User: How does a binder grip a helical surface where glycines and alanines offer little to hold and lysines line the edges? The target is cytochrome c' from Rubrivivax gelatinosus.

Target sequence: QFQKPGDAIEYRQSAFTLIANHFGRVAAMAQGKAPFDAKVAAENIALVSTLSKLPLTAFGPGTDKGHGTEAKPAVWSDAAGFKAAADKFAAAVDKLDAAGKTGDFAQIKAAVGETGGACKGCHDKFKEK

Starting minibinder: EITLTYEIKADDDRVDFLRENPDDLISAFVFLELNVSFDDFLDNVDVKSVSKDGDTYTLTLEYDGETYIVEATLVDNQ

Structure prediction before any mutation:
């Protein structure tokens, strides 16, 4: 689908930026840094859910270099491990999406925690610091 | 060195996630309690180890020059 590997790298970097921004707004509510608003939380969670599906299609051959990518070689050398981490993340986001639809603060807070943990687990294994 | 202690009820919806991903769930408790930004959590919270002894899971992590020992114990909800 991407015409050049650099397009794929820019795509996933942009998608991760959007995901982190919208997730961070919900996380701030869960942490008590911002007032909880169930409607705003649900709106941002829905964006996280949709956006989270985009970057995982952009790790094809040749996308390991250029454009300041910080993806570790393990993304390609341990493709099964990367897929497992991506699946865990997707499952956590599904729970977050369901929690957002309930509007319940306690359910959203728990799902924010699980999603944040899944993000960190993948980040620690597959992203350069 | 700082010790954080949590209890998780045995019928908690998160118990299966805990058993499969203890480092992820327990680090999430720290993320929410330390009130750190998501970016700071990803970049600057360093998980060193995770272990299980009976019904207690223990996570060791480092943040901002401090070592945290985080214990989460499954408890009966009788």
């Amino acid at each position: 689908q991407f015409q050049k590997p650099g397009d794929a790298i820019e795509y996933r970097q942009s998608a991760f930026t959007l995901i982190a921004n919208h997730f961070g707004r919900v996380a701030a509510m869960a942490q008590g840094k911002a007032p909880f608003d169930a409607k705003v939380a649900a709106e941002n969670i829905a964006l996280v859910s949709t956006l989270s599906k985009l970057p995982l299609t952009a790790f094809g051959p040749g996308t390991d270099k250029g454009h300041g990518t910080e993806a570790k070689p393990a993304v390609w050398s341990d493709a099964a491990g990367f897929k497992a981490a991506a699946d865990k993340f997707a499952a956590a986001v599904d729970k977050l999406d369901a929690a957002g639809k309930t509007g319940d603060f306690a359910q959203i807070k728990a799902a924010v925690g699980e999603t944040g943990g899944a993000c960190k687990g993948c980040h620690d294994k597959f992203k350069e610091k | 060195e700082i010790t954080l202690t949590y209890e998780i009820k045995a019928d908690d919806d998160r118990v299966d996630f805990l058993r499969e991903n203890p480092d992820d769930l327990i680090s999430a408790f720290v993320f929410l309690e330390l009130n750190v930004s998501f970016d700071d959590f990803l970049d600057n919270v360093d998980v060193k180890s995770v272990s299980k002894d009976g019904d207690t899971y223990t996570l060791t992590l480092e943040y901002d020059g401090e070592t945290y020992i985080v214990e989460a114990t499954l408890v009966d909800n009788q």

Model: It has to fit close to exposed backbone while accommodating the charges nearby. Every structure and binding outcome here is computed from a model, not measured.

User: What does p.Asn35Glu do?

Model: Computed binding is essentially unchanged, so the starting design remains the baseline. This binder loop residue keeps its backbone hydrogen bond to target Lys33, while its packing moves from that lysine to target Gln31.

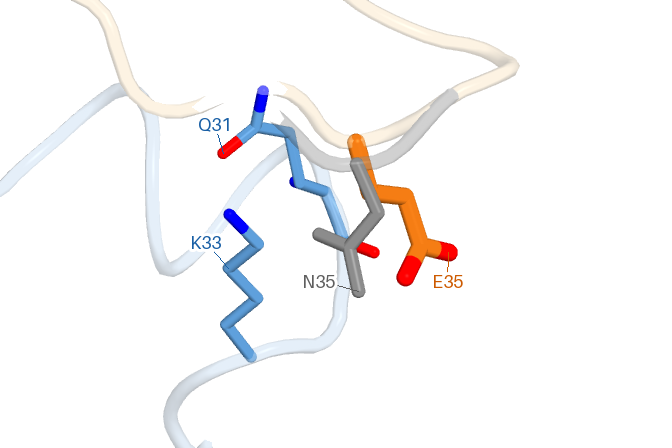
The p.Asn35Glu substitution beside target Gln31 and Lys33, with the old side chain gray, the new one orange and target residues blue. Only one of the repeated predictions is pictured each time, with dashes for its possible hydrogen bonds; some don't hold up in repeat predictions, and the text doesn't count them.

User: And p.Asn21Asp + p.Asp24Ala + p.Val36Gly?

Model: This design is superior by the score and becomes the baseline. Binder loop residue 21 loses its hydrogen bond to target Lys88, which now forms a salt bridge with binder Glu20. The binder's Ala24 still rests on target Gly117, and its Gly36 adds a backbone hydrogen bond to target Lys33. No substitution can take sole credit.

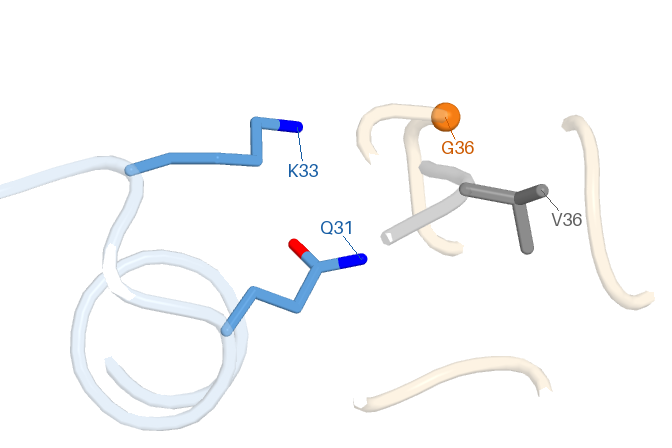
The p.Val36Gly substitution with target Gln31 and Lys33.

User: What about p.Ala10Lys?

Model: It brings a large predicted gain and is carried forward. Neither residue at this loop position contacts the target steadily. Elsewhere, target Lys120 gains a salt bridge with binder Asp23 and packing from binder Ser27, so the effect may be indirect.

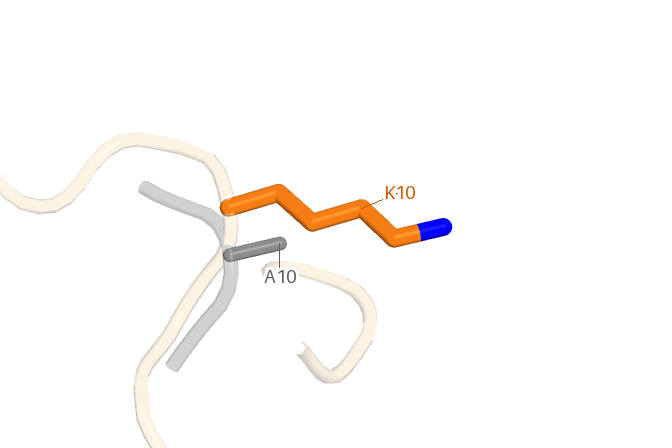
The p.Ala10Lys substitution on the binder.

User: How does p.Glu20Gln + p.Leu34Ser + p.Asn35Asp fare?

Model: Computed binding goes down, and the baseline stands. In the binder's first helix, Gln20 makes a hydrogen bond to target Lys88 in place of a salt bridge, plausibly a weaker attraction. Both loop substitutions keep their backbone hydrogen bonds, but binder Asp35 stops packing against target Lys33.

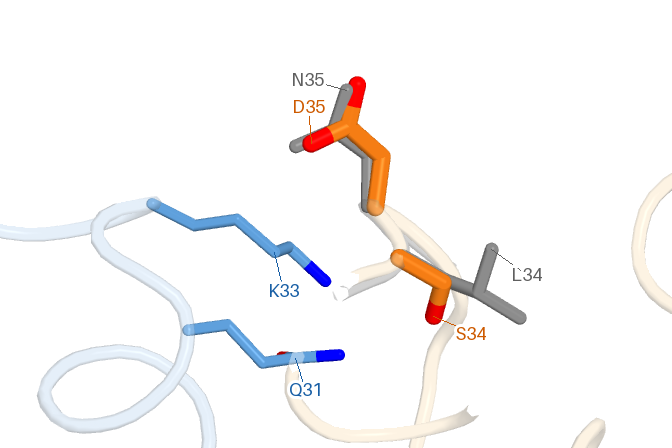
The p.Leu34Ser + p.Asn35Asp substitutions with target Gln31 and Lys33.

User: And p.Leu25Asp + p.Asn35Glu + p.Leu42Trp?

Model: The design is far inferior by the score and is dropped. Binder residue 25 loses its glancing contacts, and binder Glu35 keeps only the backbone bond to target Lys33. In the binder's third helix, Trp42 trades target His123 for Gly116. Binder Asp13 also lets go of target Lys95.

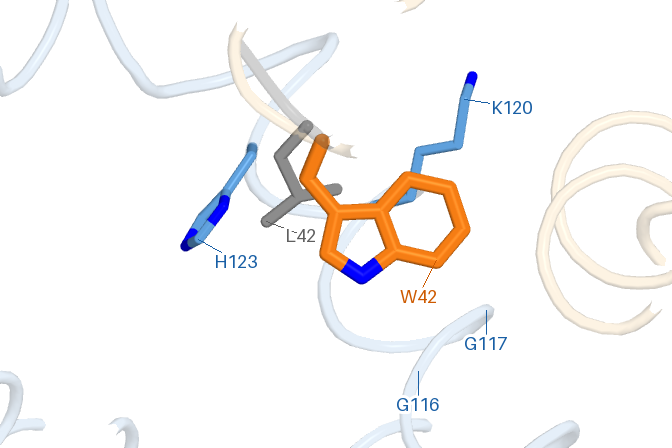
The p.Leu42Trp substitution with target Gly116, Gly117, Lys120 and His123.

User: What comes of p.Asp13Asn + p.Ala24Asn + p.Ala28Met + p.Gly36Val?

Model: Computed binding goes up, making this the baseline. In the binder's second helix, Met28 reaches beyond target Gly113 to Gly116, and binder Asn24 adds a hydrogen bond to target Lys120. A flexible, nonpolar methionine may suit the space that glycines leave open. Binder Asn13 gives up a salt bridge to target Lys95 but removes a like charge near target Glu114. The restored binder Val36 keeps the backbone bond to target Gln31. These contributions cannot be separated.

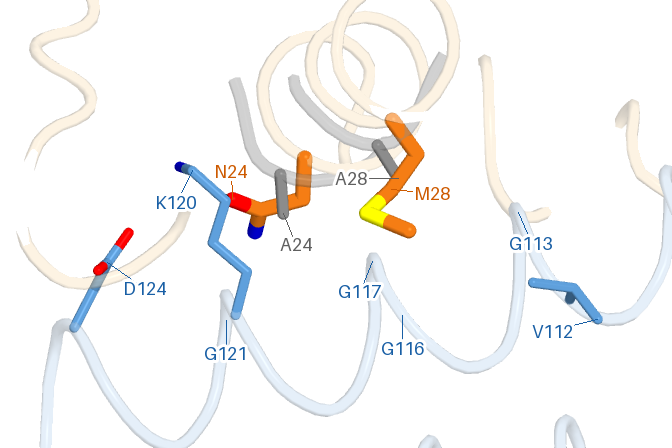
The p.Ala24Asn + p.Ala28Met substitutions with target Gly113, Gly116, Gly117 and Lys120.

User: How about p.Asn24Asp + p.Met28Leu + p.Asn35Asp?

Model: A large predicted loss leaves the baseline in place. The binder shifts, its Leu28 finds no steady contact, and its Asp24 leaves target Gly117 and Lys120 for a salt bridge with target Lys88. Another bridge, from binder Asp35 to target Lys33, does not compensate.

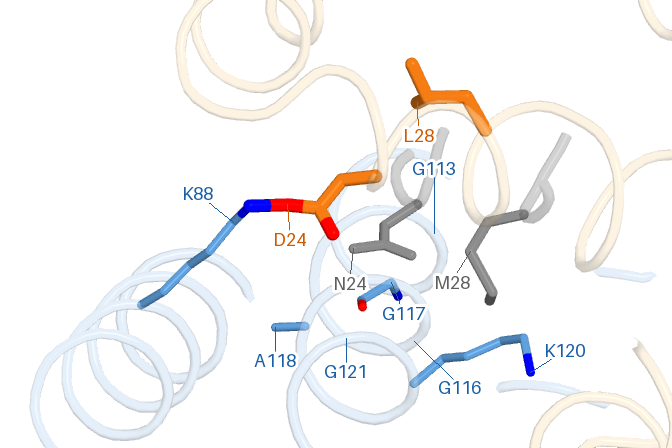
The p.Asn24Asp + p.Met28Leu substitutions with target Lys88, Gly113, Gly116 and Lys120.

User: What does p.Met28Tyr do?

Model: Computed binding goes down sharply, so methionine stays. Tyrosine loses the packing against target Gly113 and Gly116, and the binder moves. Its rigid ring with a polar tip may fit this patch poorly.

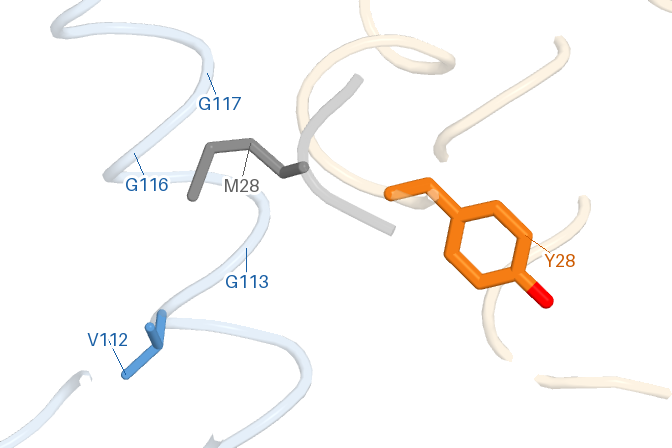
The p.Met28Tyr substitution with target Val112, Gly113, Gly116 and Gly117.

User: And p.Asp21Tyr + p.Ser27Trp + p.Leu34Asn?

Model: It is far inferior to the baseline by the score. Binder Trp27 covers target Gly117 and Gly121 as well as Lys120, but the binder is repositioned. Its Tyr21 cannot keep the salt bridge to target Lys88, and its Asn34 loses the backbone bond to target Gln31.

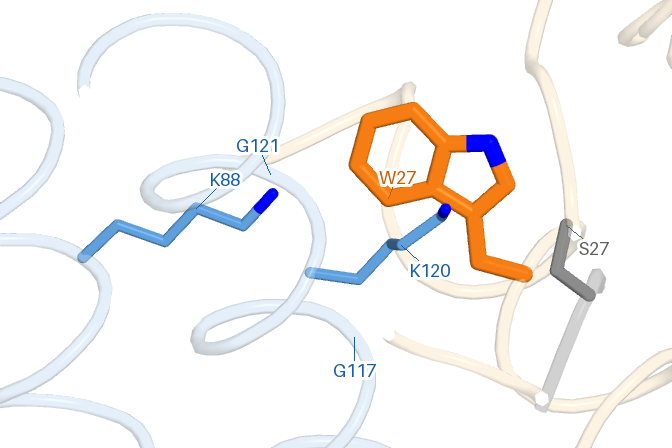
The p.Ser27Trp substitution with target Lys88, Gly117, Lys120 and Gly121.

User: What about p.Asn24Arg + p.Leu25Asn + p.Leu34Glu + p.Phe38Met?

Model: The predicted loss is large, and nothing is kept. The binder cannot be placed reliably, leaving no new contacts to interpret. All four replaced residues touch the target in the baseline, with binder Phe38 lying against target Phe23, Gly116 and Cys119.

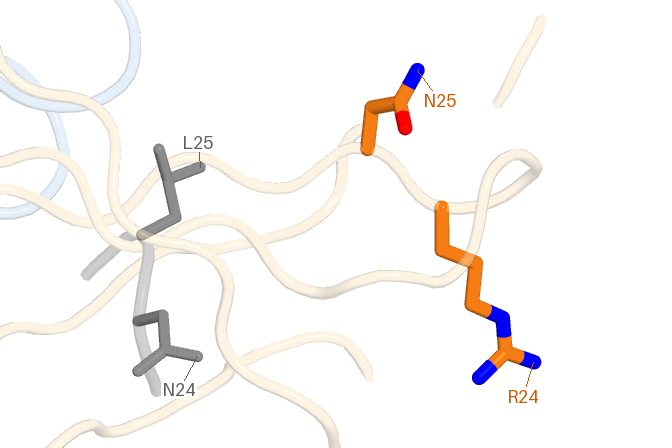
The p.Asn24Arg + p.Leu25Asn substitutions, with the old binder overlaid on the new pose.

User: How does p.Arg14Phe + p.Met28Phe + p.Phe31Trp compare?

Model: Computed binding goes far down, so the baseline holds. Binder Phe28 adds contact with target Gly117 and Lys120, and binder Trp31 with target Val112. However, binder Phe14 leaves target Glu114 and removes a positive charge near that acid. Broader aromatic contact does not assure a predicted gain.

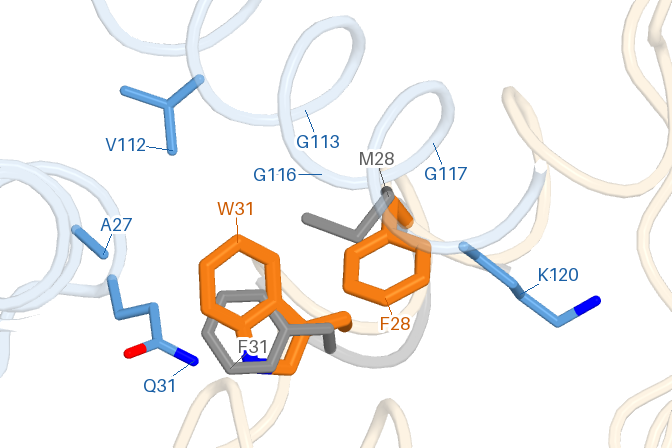
The p.Met28Phe + p.Phe31Trp substitutions with target Ala27, Gln31, Val112, Gly113 and Gly116.

User: And p.Asn13Asp + p.Leu25Phe + p.Asn35Asp + p.Ser37Asp?

Model: This design is inferior by the score and is set aside. The binder's loop residues Asp35 and Asp37 both form salt bridges with target Lys33. Yet target Glu114 loses its packing with binder residue 25 and again faces a like charge in binder Asp13, which may outweigh them.

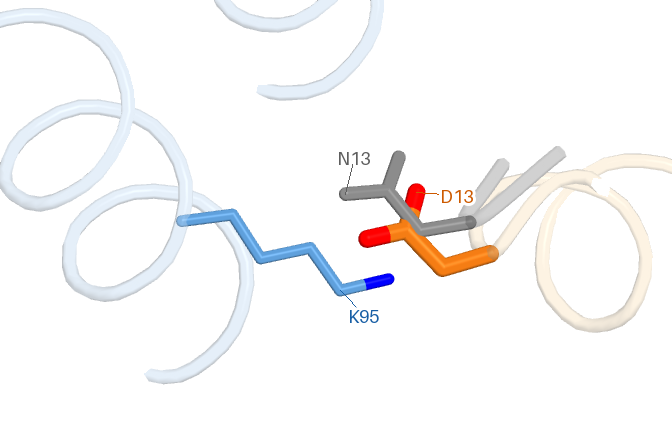
The p.Asn13Asp substitution with target Lys95.

User: What happens with p.Asp39Leu?

Model: There is a large predicted loss, so aspartate stays. Either residue in the binder's third helix only grazes target Ala20, yet the binder shifts and its Phe17 leaves target Gly117. The local contacts do not explain why.

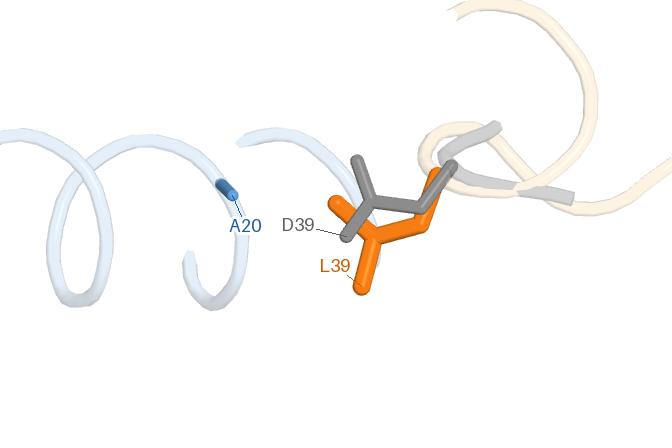
The p.Asp39Leu substitution with target Ala20.

User: How about p.Asn24Ala + p.Met28Phe + p.Val36Gly + p.Asp40Ser?

Model: It is slightly inferior by the score and is not adopted. Binder Ala24 loses the hydrogen bond to target Lys120, while binder Phe28 spreads over that lysine and target Gly113, Gly116 and Gly117. Bulk alone therefore seems not to explain the tyrosine result. The binder's Gly36 keeps its backbone bond, and its residue 40 still has no steady contact.

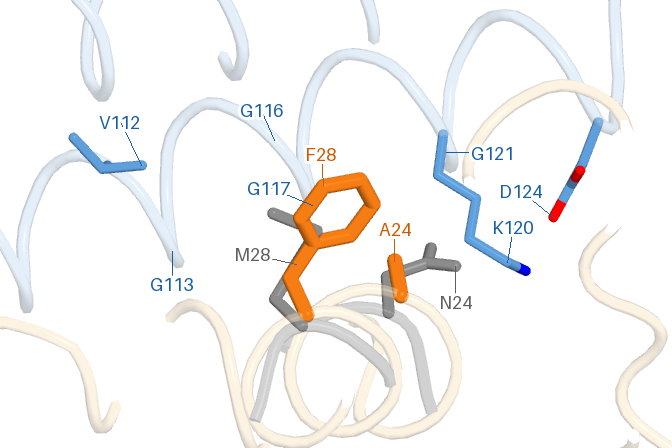
The p.Asn24Ala + p.Met28Phe substitutions with target Gly113, Gly116, Gly117 and Lys120.

User: And p.Arg14Ile + p.Asn24Asp + p.Asn35Asp + p.Lys48Glu?

Model: Computed binding goes down from the baseline. The binder's Asp24 and Asp35 form salt bridges with target Lys120 and Lys33, respectively, but the former also sits near target Asp124, a likely repulsion. Binder Ile14 loses contact with target Ala110, while binder strand residue 48 stays off the interface.

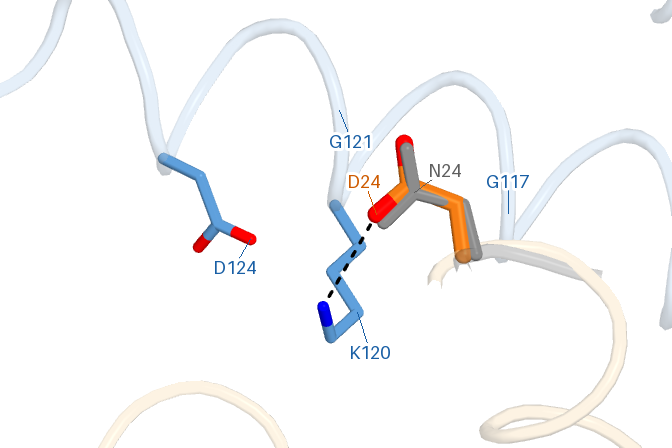
The p.Asn24Asp substitution with target Gly117, Lys120, Gly121 and Asp124.

User: What does p.Phe17Arg + p.Asp21Trp + p.Asn35Gln give?

Model: It gives a large predicted loss against the baseline. Binder Arg17 pairs with target Glu114 but approaches the positive target Lys95, giving up phenylalanine's packing against target Lys88, Gly117 and Ala118. Binder Trp21 covers those three residues but forfeits its salt bridge. Binder Gln35 still touches target Lys33.

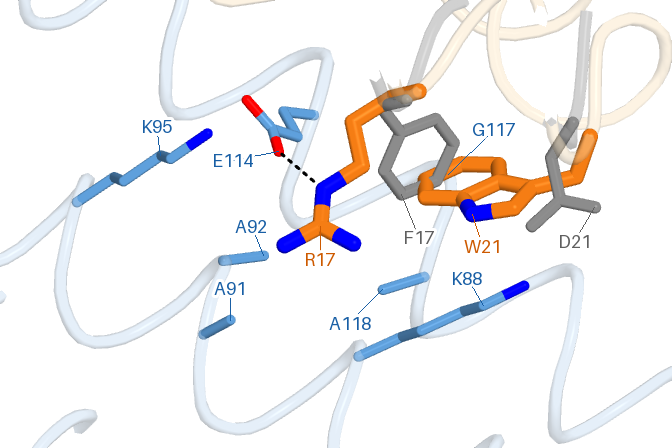
The p.Phe17Arg + p.Asp21Trp substitutions with target Lys88, Lys95, Glu114, Gly117 and Ala118.

User: How does p.Asp21Lys + p.Leu25Ala + p.Asn35Asp fare?

Model: By the score, it is inferior to the baseline. Reversing the charge at binder position 21 removes the salt bridge to target Lys88 and puts a like charge near target Lys125. The shorter binder Ala25 no longer reaches target Glu114, although binder Asp35 gains a bridge to target Lys33.

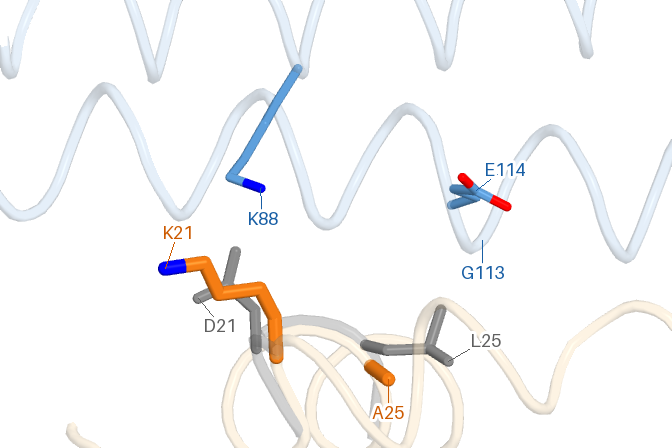
The p.Asp21Lys + p.Leu25Ala substitutions with target Lys88, Gly113 and Glu114.

User: And p.Met28Gln?

Model: Computed binding goes down steeply, and methionine is retained. Glutamine leaves target Gly113 and Gly116 to hydrogen-bond with the backbone of target Ala110, and the binder shifts. Since the two side chains are similar in length, polarity is a likely cause.

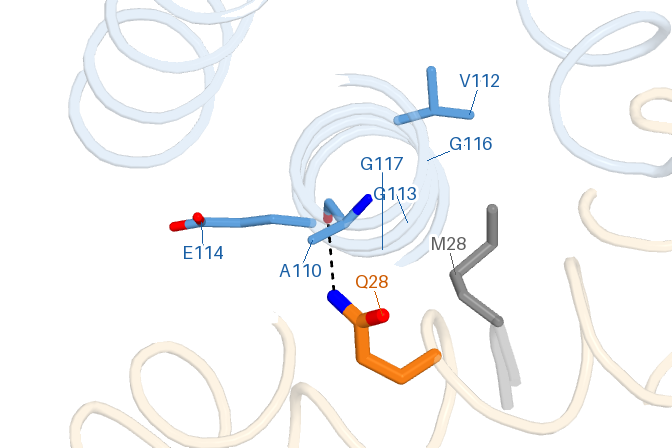
The p.Met28Gln substitution with target Ala110, Gly113 and Gly116.

User: Which design is best overall?

Model: The one carrying p.Ala10Lys + p.Asp13Asn + p.Asn21Asp + p.Asp24Asn + p.Ala28Met. It is far superior to the start by the score, and its interface is confidently predicted.

Final sequence: EITLTYEIKKDDNRVDFLREDPDNLISMFVFLELNVSFDDFLDNVDVKSVSKDGDTYTLTLEYDGETYIVEATLVDNQ

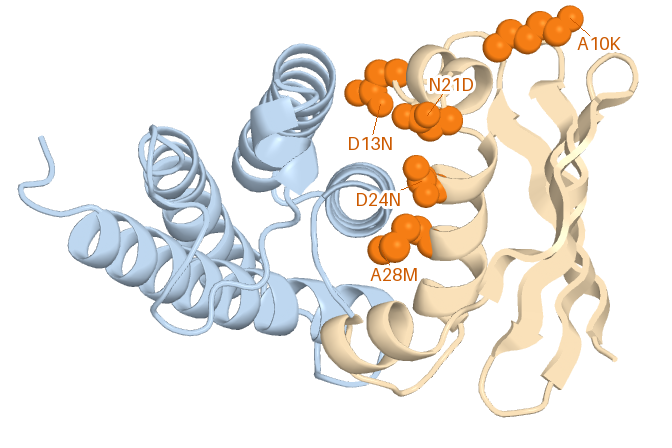
The whole final complex, with the target pale blue, the binder pale orange and side chains that differ from the start as orange spheres.

User: So what does this target want from a binder?

Model: The predictions favor nonpolar cover for the target's glycine-rich helix, supplied by binder Phe17 and Met28. The binder's Phe31, Leu32, Phe38 and Leu42 extend that packing, though none is tested alone, and its loop backbone hydrogen-bonds to target Gln31.

Around the edge, they favor binder acids at 20 and 21 facing target Lys88, neutral amides at binder positions 13 and 24, where target lysines have acidic neighbors, and binder Arg14 and Leu25 against target Glu114. The binder's Lys10 and Asp39 are also favored despite little or no direct contact.

They argue against tyrosine or glutamine at binder position 28 and leucine at 39. With less certainty, because the substitutions come in groups, they also disfavor adding tryptophans at the interface or relying on salt bridges to target Lys33 to offset losses elsewhere.